The target was a FlgD/Vpr Ig-like domain-containing protein from bacteria.

Target sequence: MMKPITALLFLMVLFAGCTSSSYPFDQVDTEFTFTYDLPENGVVNVVVLNCYMKNVRTLLTNNYQTAGNYSLTWNLRDEDGKRVPDGLYYIRIILEGNIIDTKLYEVY

Starting nanobody, numbered sequentially along the chain: QVQLVESGGGLVQVGGSLRLSCVVSGSVPFFGMVGWYRQAPGKRREMVADIFFNGNADYAGSVKGRFTISRDNAKKTSYLQMNNVKPEDTGVYYCRLLPSSSYWGQGTQVTVSS

This is the structural model for those sequences.
């Protein structure tokens, strides 16, 4: 006989994003900067996904960049300006339509 | 001391099928996101498919509907089922394990011939 509180907490974990309390990810609790390397010139898109593969924020849209190292900032907010729920988030670096790198951060 | 070993590559005819495996061994702190990447001759390494620890997967548009990524968490293994292969699928296939510091395998060659 399970209590309703236990079932609710289980459902909230499923909808609030994914966490792993046993592994020390790169943790962020406020605006932070990350870097990426471009191996060649091209049009860049940078997107933030949650663990359900849903785009929560686009940081660069169709931005032409030359080969080199770049930095970019994310303020932990989605497209509506709301702080994202705590959990794991993936930042994808897309060059000419191809994903060339993915970075993983834990928001807490 | 994390090691990723790809296997299952080889020669396959156009329209055929091939199954790749990536076994993760050693002191793995978290069997997290596994990504499959490929590098064709003269091209940059690009994502083919990835699978998150919760089983959600994503695919490059060029392989969607033909390739299926899966994982066996007990064996710390990811599989890439390649169906209806095309010449454009030729390349070295790498697996990648993502916690914050990325680990890469050495790659397995896939060659699609007519």

Nothing was measured in the laboratory, so every structure and every effect on binding here is a model's prediction.

The first variant changed F to W at position 53 in CDR2, where the phenylalanine rested against target L88. Its predicted binding trailed that of the parent sequence. The model could not place it reliably on the target, so any blame on the larger indole ring is a guess.

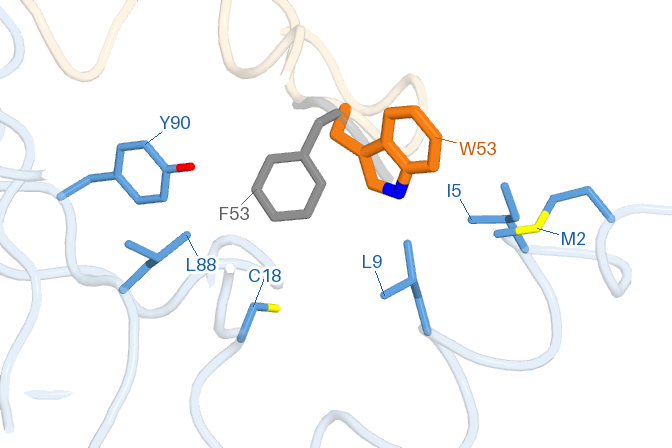
F to W at position 53 near target L88 and Y90, with the old side chain gray, the new one orange and target residues blue. Throughout, dashed lines are the polar contacts of just the one model drawn; the description keeps to bonds found in a majority of the models.

Next door, F52 lay against target C51 and Y90. The mutation F to Y at position 52 was predicted to be strongly affinity-reducing. No dependable binding arrangement emerged. Tyrosine adds only a hydroxyl, which may have been costly to bury against this largely nonpolar patch.

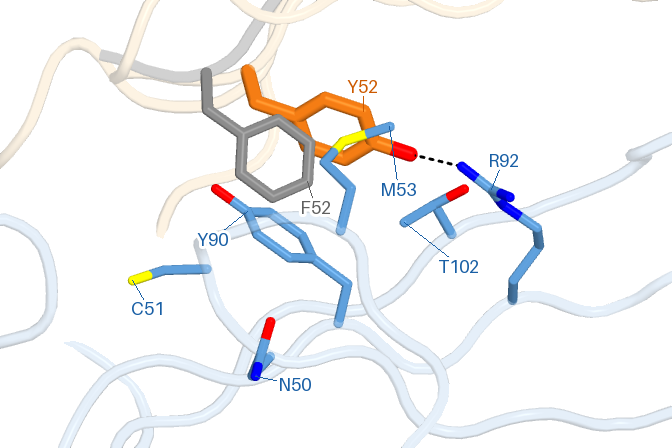
F to Y at position 52, with target C51, M53 and Y90.

In CDR3, R96 formed a salt bridge with target D101 and a hydrogen bond to the backbone of target T102. Modelling R to I at position 96 suggested much poorer binding. The pose was uncertain, but an isoleucine side chain can make neither interaction.

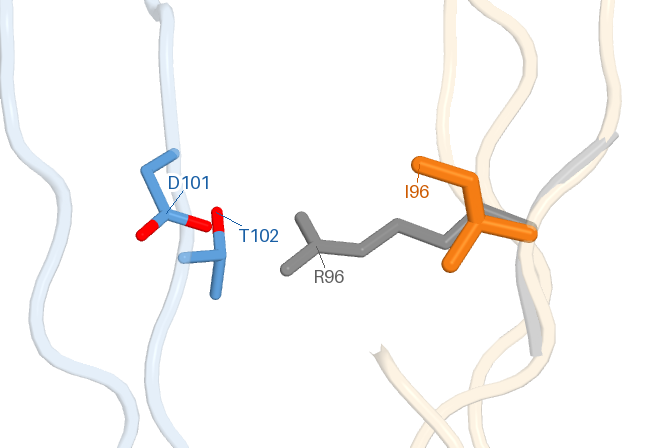
R to I at position 96, laid onto the earlier design's pose, with target D101 and T102.

The mutation N to I at position 56 replaced a CDR2 residue that hydrogen-bonded to the backbone of target C51 and touched target Y52. Predicted affinity improved, and this variant became the parent sequence. I56 gave up the hydrogen bond but stayed against Y52, while binder F52 gained contact with target L104. Nonpolar packing on the tyrosine was probably worth more than a hydrogen bond that water could also supply.

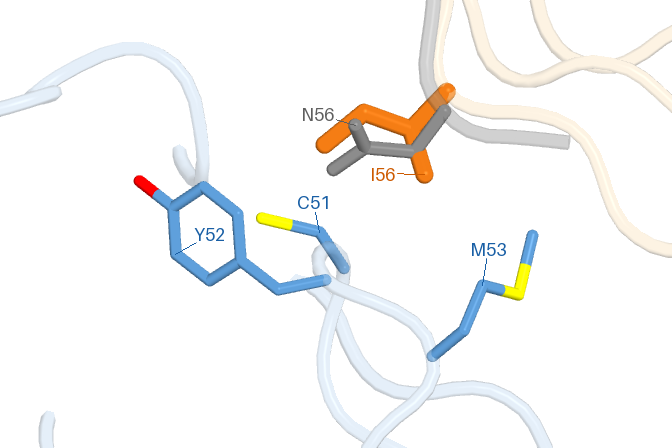
N to I at position 56, with target C51, Y52 and M53.

D58, also in CDR2, touched target M53 and formed a salt bridge with target R92. With D to Y at position 58, the prediction was a large loss of affinity. The tyrosine contacted target M53, R92 and I99, but the salt bridge was gone, as were the contacts between binder E46 and target N98. Extra packing apparently could not replace the charge pair.

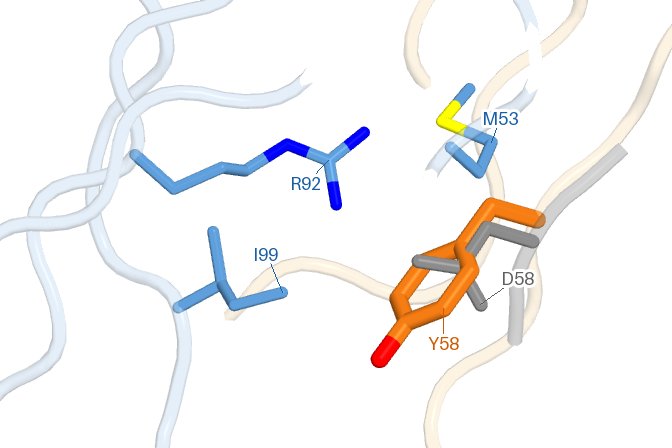
D to Y at position 58, with target M53, R92 and I99.

The mutation R to S at position 96 again replaced the arginine that held target D101 and T102. It amounted to a severe downgrade in predicted binding. The model settled on no trustworthy pose. Serine is polar, but it is uncharged and presumably too short to reach those partners.

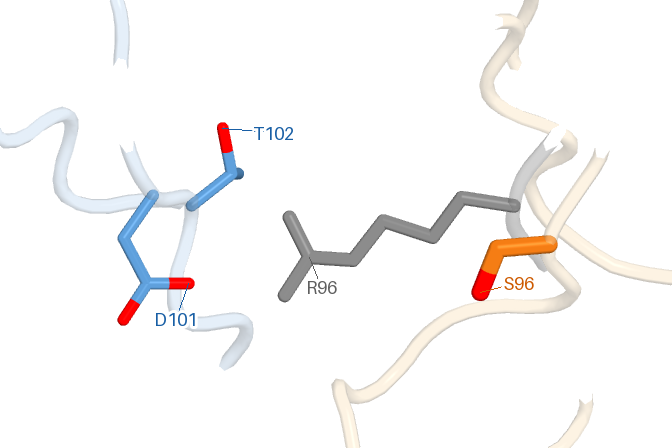
R to S at position 96, with target D101 and T102.

In the parent sequence, F53 now touched target G17 as well as L88. The variant with F to Y at position 53 was expected to bind less well than its parent. Yet the tyrosine kept L88 and hydrogen-bonded to the backbone of target G17 and T19, and binder P99 gained target L104. These contacts do not explain the decline, a reminder that added hydrogen bonds need not help.

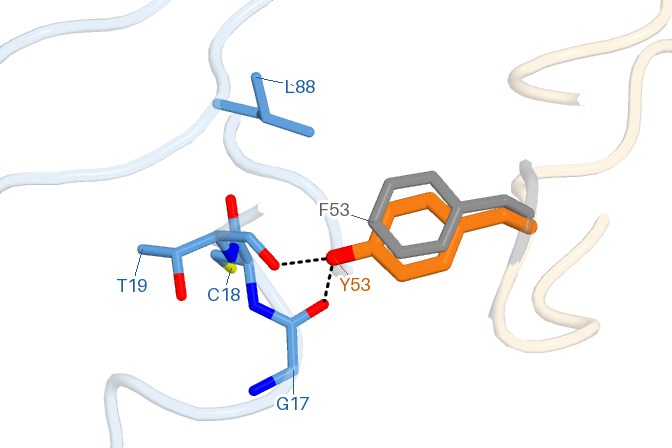
F to Y at position 53, with target G17, T19 and L88.

R to I at position 96 was then repeated in the I56 background, removing the same bonds to target D101 and T102. The model classed it as sharply affinity-reducing. Once more the pose was unreliable, so better packing in CDR2 seemed unable to compensate for losing the arginine.

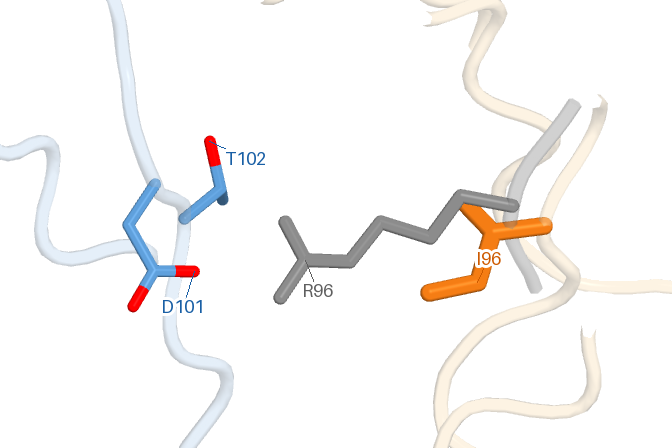
R to I at position 96, with target D101 and T102.

The mutation D to W at position 58 put a bulky ring in place of the aspartate that met target M53 and R92. The calculation suggested poorer binding. Tryptophan lay against target M53 and I99 but left R92 unpaired, and binder E46 lost its hydrogen bond to target N98. As with tyrosine, the missing negative charge was the likely cause.

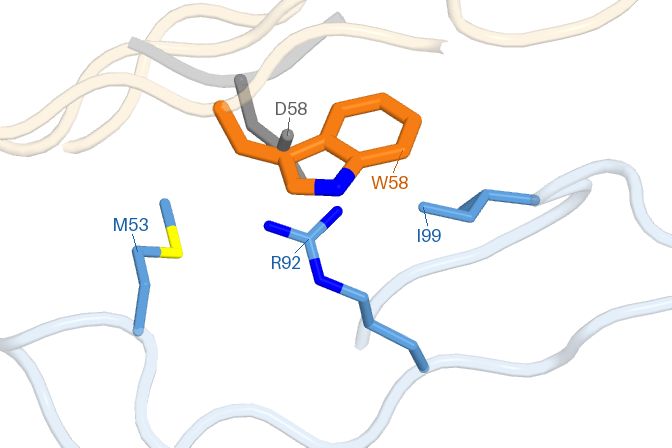
D to W at position 58, with target M53, R92 and I99.

In CDR1, F30 sat against target Y23 and F25. After F to V at position 30, predicted affinity was roughly retained, and the parent sequence stayed as it was. Valine touched target Y23 and P24, and binder I56 picked up target M53. A smaller nonpolar group appeared sufficient beside this target loop.

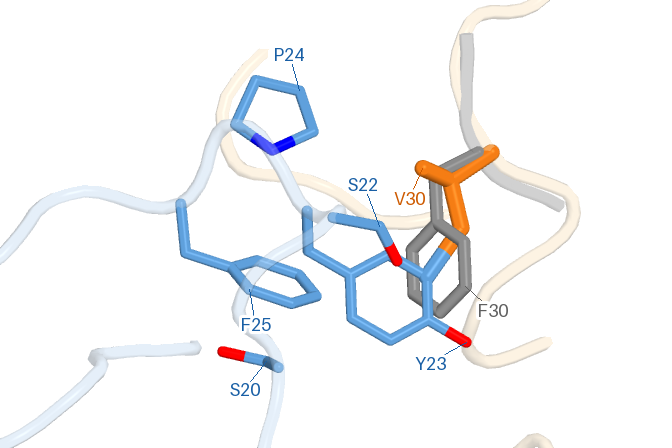
F to V at position 30, with target Y23, P24 and F25.

The mutation D to R at position 58 reversed the charge of the residue that touched target M53 and paired with target R92. A large affinity loss was predicted. The variant could not be positioned with confidence, plausibly because two arginines would repel each other.

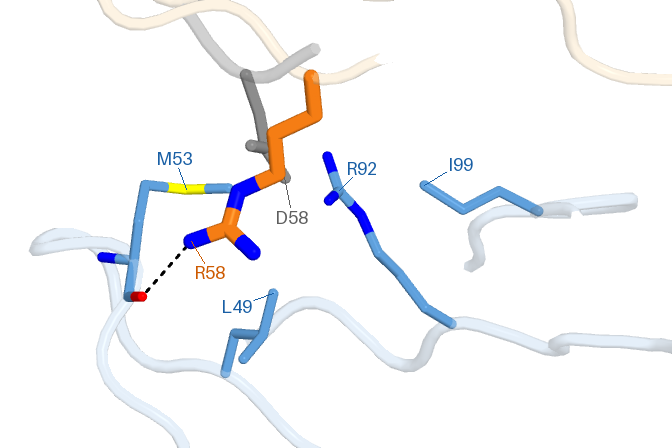
D to R at position 58, with target M53, R92 and I99.

F31 in CDR1 had no consistent contact with the target. Changing F to N at position 31 was an upgrade to predicted binding and was carried forward. The asparagine hydrogen-bonded to target S21. Binder V28 also gained target Y23, binder R44 gained target P39, and binder N54 bonded to the backbone of target C51. Meanwhile, binder M33, F52 and F53 lost target T102, Y90 and L88, respectively. A small polar residue may suit this serine-rich stretch, though the wider rearrangement could also have contributed.

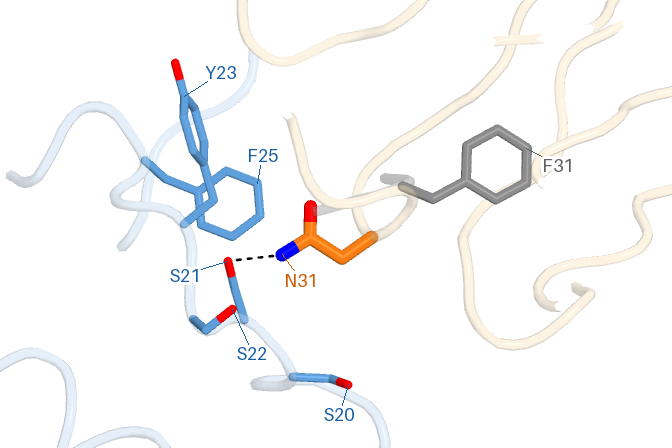
F to N at position 31, with the old binder laid onto the new pose, near target S20, S21, S22 and Y23.

The mutation I to T at position 56 altered the side chain that now covered target Y52 and M53. Modelled binding fell far behind that of the parent sequence. Threonine touched both residues and binder F52 regained target Y90, but the hydrogen bonds from binder E46 to target N98 and from binder N54 to target C51 disappeared. Taken with the original asparagine, this suggested that the patch preferred a fully nonpolar partner.

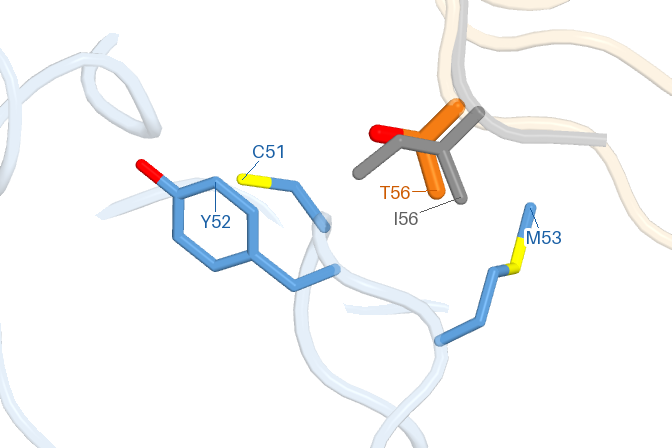
I to T at position 56, with target C51, Y52 and M53.

By this stage F53 made no persistent target contact. The mutation F to I at position 53 registered as affinity-reducing in the prediction. Isoleucine made no lasting contact either, and binder F52 regained target Y90. The contacts leave this result unexplained.

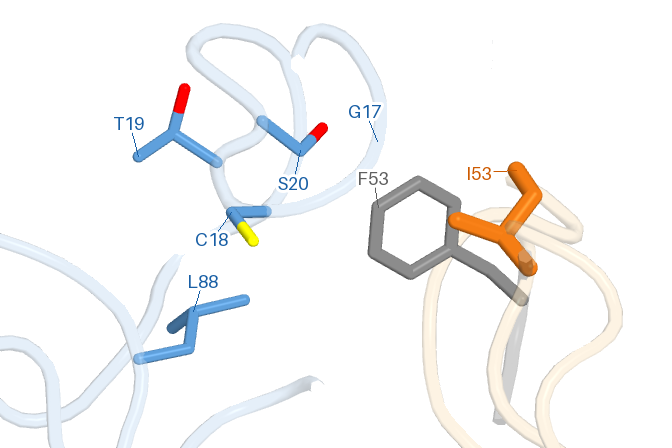
F to I at position 53, with target G17, T19 and L88.

M33 in CDR1 leaned on target Y90. Evaluating M to F at position 33 pointed to weaker predicted binding. The ring kept Y90 and added target M53, but binder N54 lost its bond to the backbone of target C51. A rigid ring may have nudged CDR2 aside where flexible methionine could adapt.

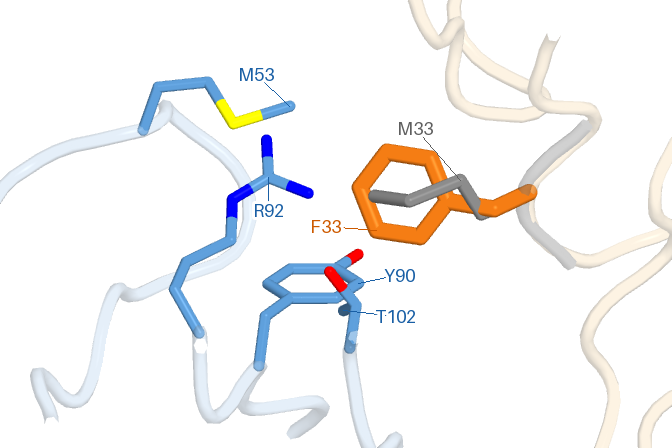
M to F at position 33, with target M53 and Y90.

P99 in CDR3 contacted target Y23, F25 and L104. With P to L at position 99, computed affinity improved over the parent sequence, and the mutation was kept. Leucine touched only target F25, while binder F52 regained target Y90 and binder V28 lost target Y23. The contacts alone do not account for the gain. Removing proline's backbone constraint may have let CDR3 fit better.

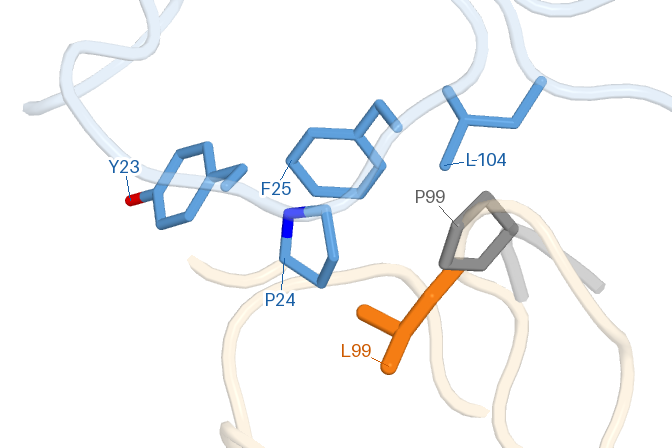
P to L at position 99, with target Y23, P24, F25 and L104.

The mutation R to K at position 96 kept a positive charge at the site that engaged target D101 and T102. The predicted result was a large affinity loss. Lysine preserved the D101 salt bridge but not the bond to the T102 backbone. Binder L99 gained target Y23, but binder N54, I56 and S100 lost target C51, M53 and F25, respectively. Charge alone seemed insufficient, probably because arginine's broad guanidinium group could serve both partners at once.

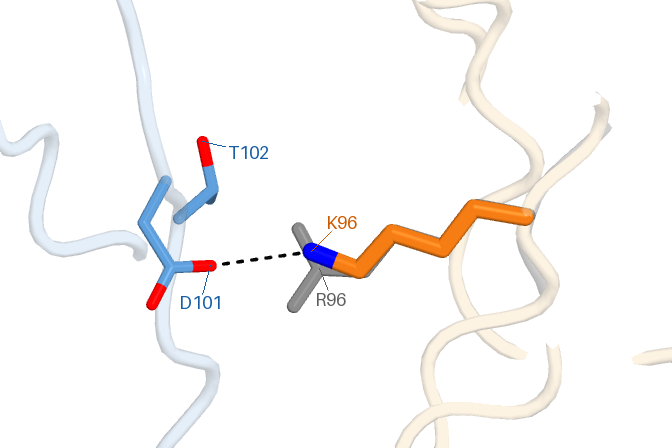
R to K at position 96, with target D101 and T102.

The best design combined N to I at position 56, F to N at position 31 and P to L at position 99. It was predicted to bind far better than the starting nanobody, with a confidently modelled interface.

Final sequence: QVQLVESGGGLVQVGGSLRLSCVVSGSVPFNGMVGWYRQAPGKRREMVADIFFNGIADYAGSVKGRFTISRDNAKKTSYLQMNNVKPEDTGVYYCRLLLSSSYWGQGTQVTVSS

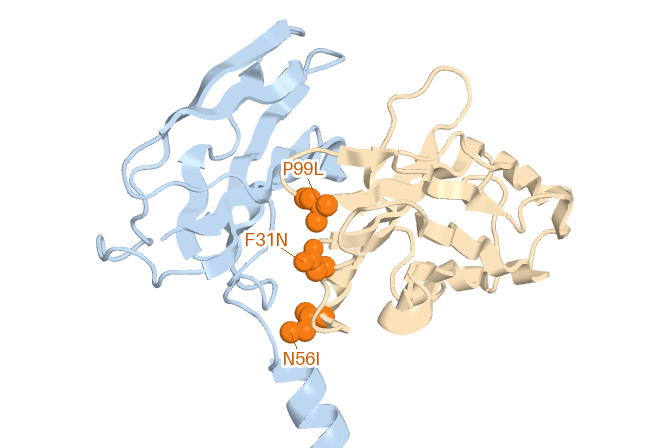
The final complex, with the target pale blue, the binder pale orange and the side chains that differ from the start as orange spheres.

Overall, the predictions favored two charged anchors on the binder: arginine at 96 for target D101 and the T102 backbone, and aspartate at 58 for target R92. Around them, they favored nonpolar side chains, with isoleucine at 56 on target Y52 and M53, phenylalanine at 52 on target C51, L88 and Y90, methionine at 33 on target Y90, and leucine at 99 on target F25. Asparagine was preferred at 31, where it ended up against target Y23, and position 30 tolerated valine.

The final model also paired binder R44 with target E40, binder D50 with target R92, and the backbones of binder M47 and target I99, though these positions were never varied. The predictions argued against replacing either anchor, even with lysine at 96, and against polar groups at 52 or 56, a ring at 33, or exchanging the phenylalanine at 53.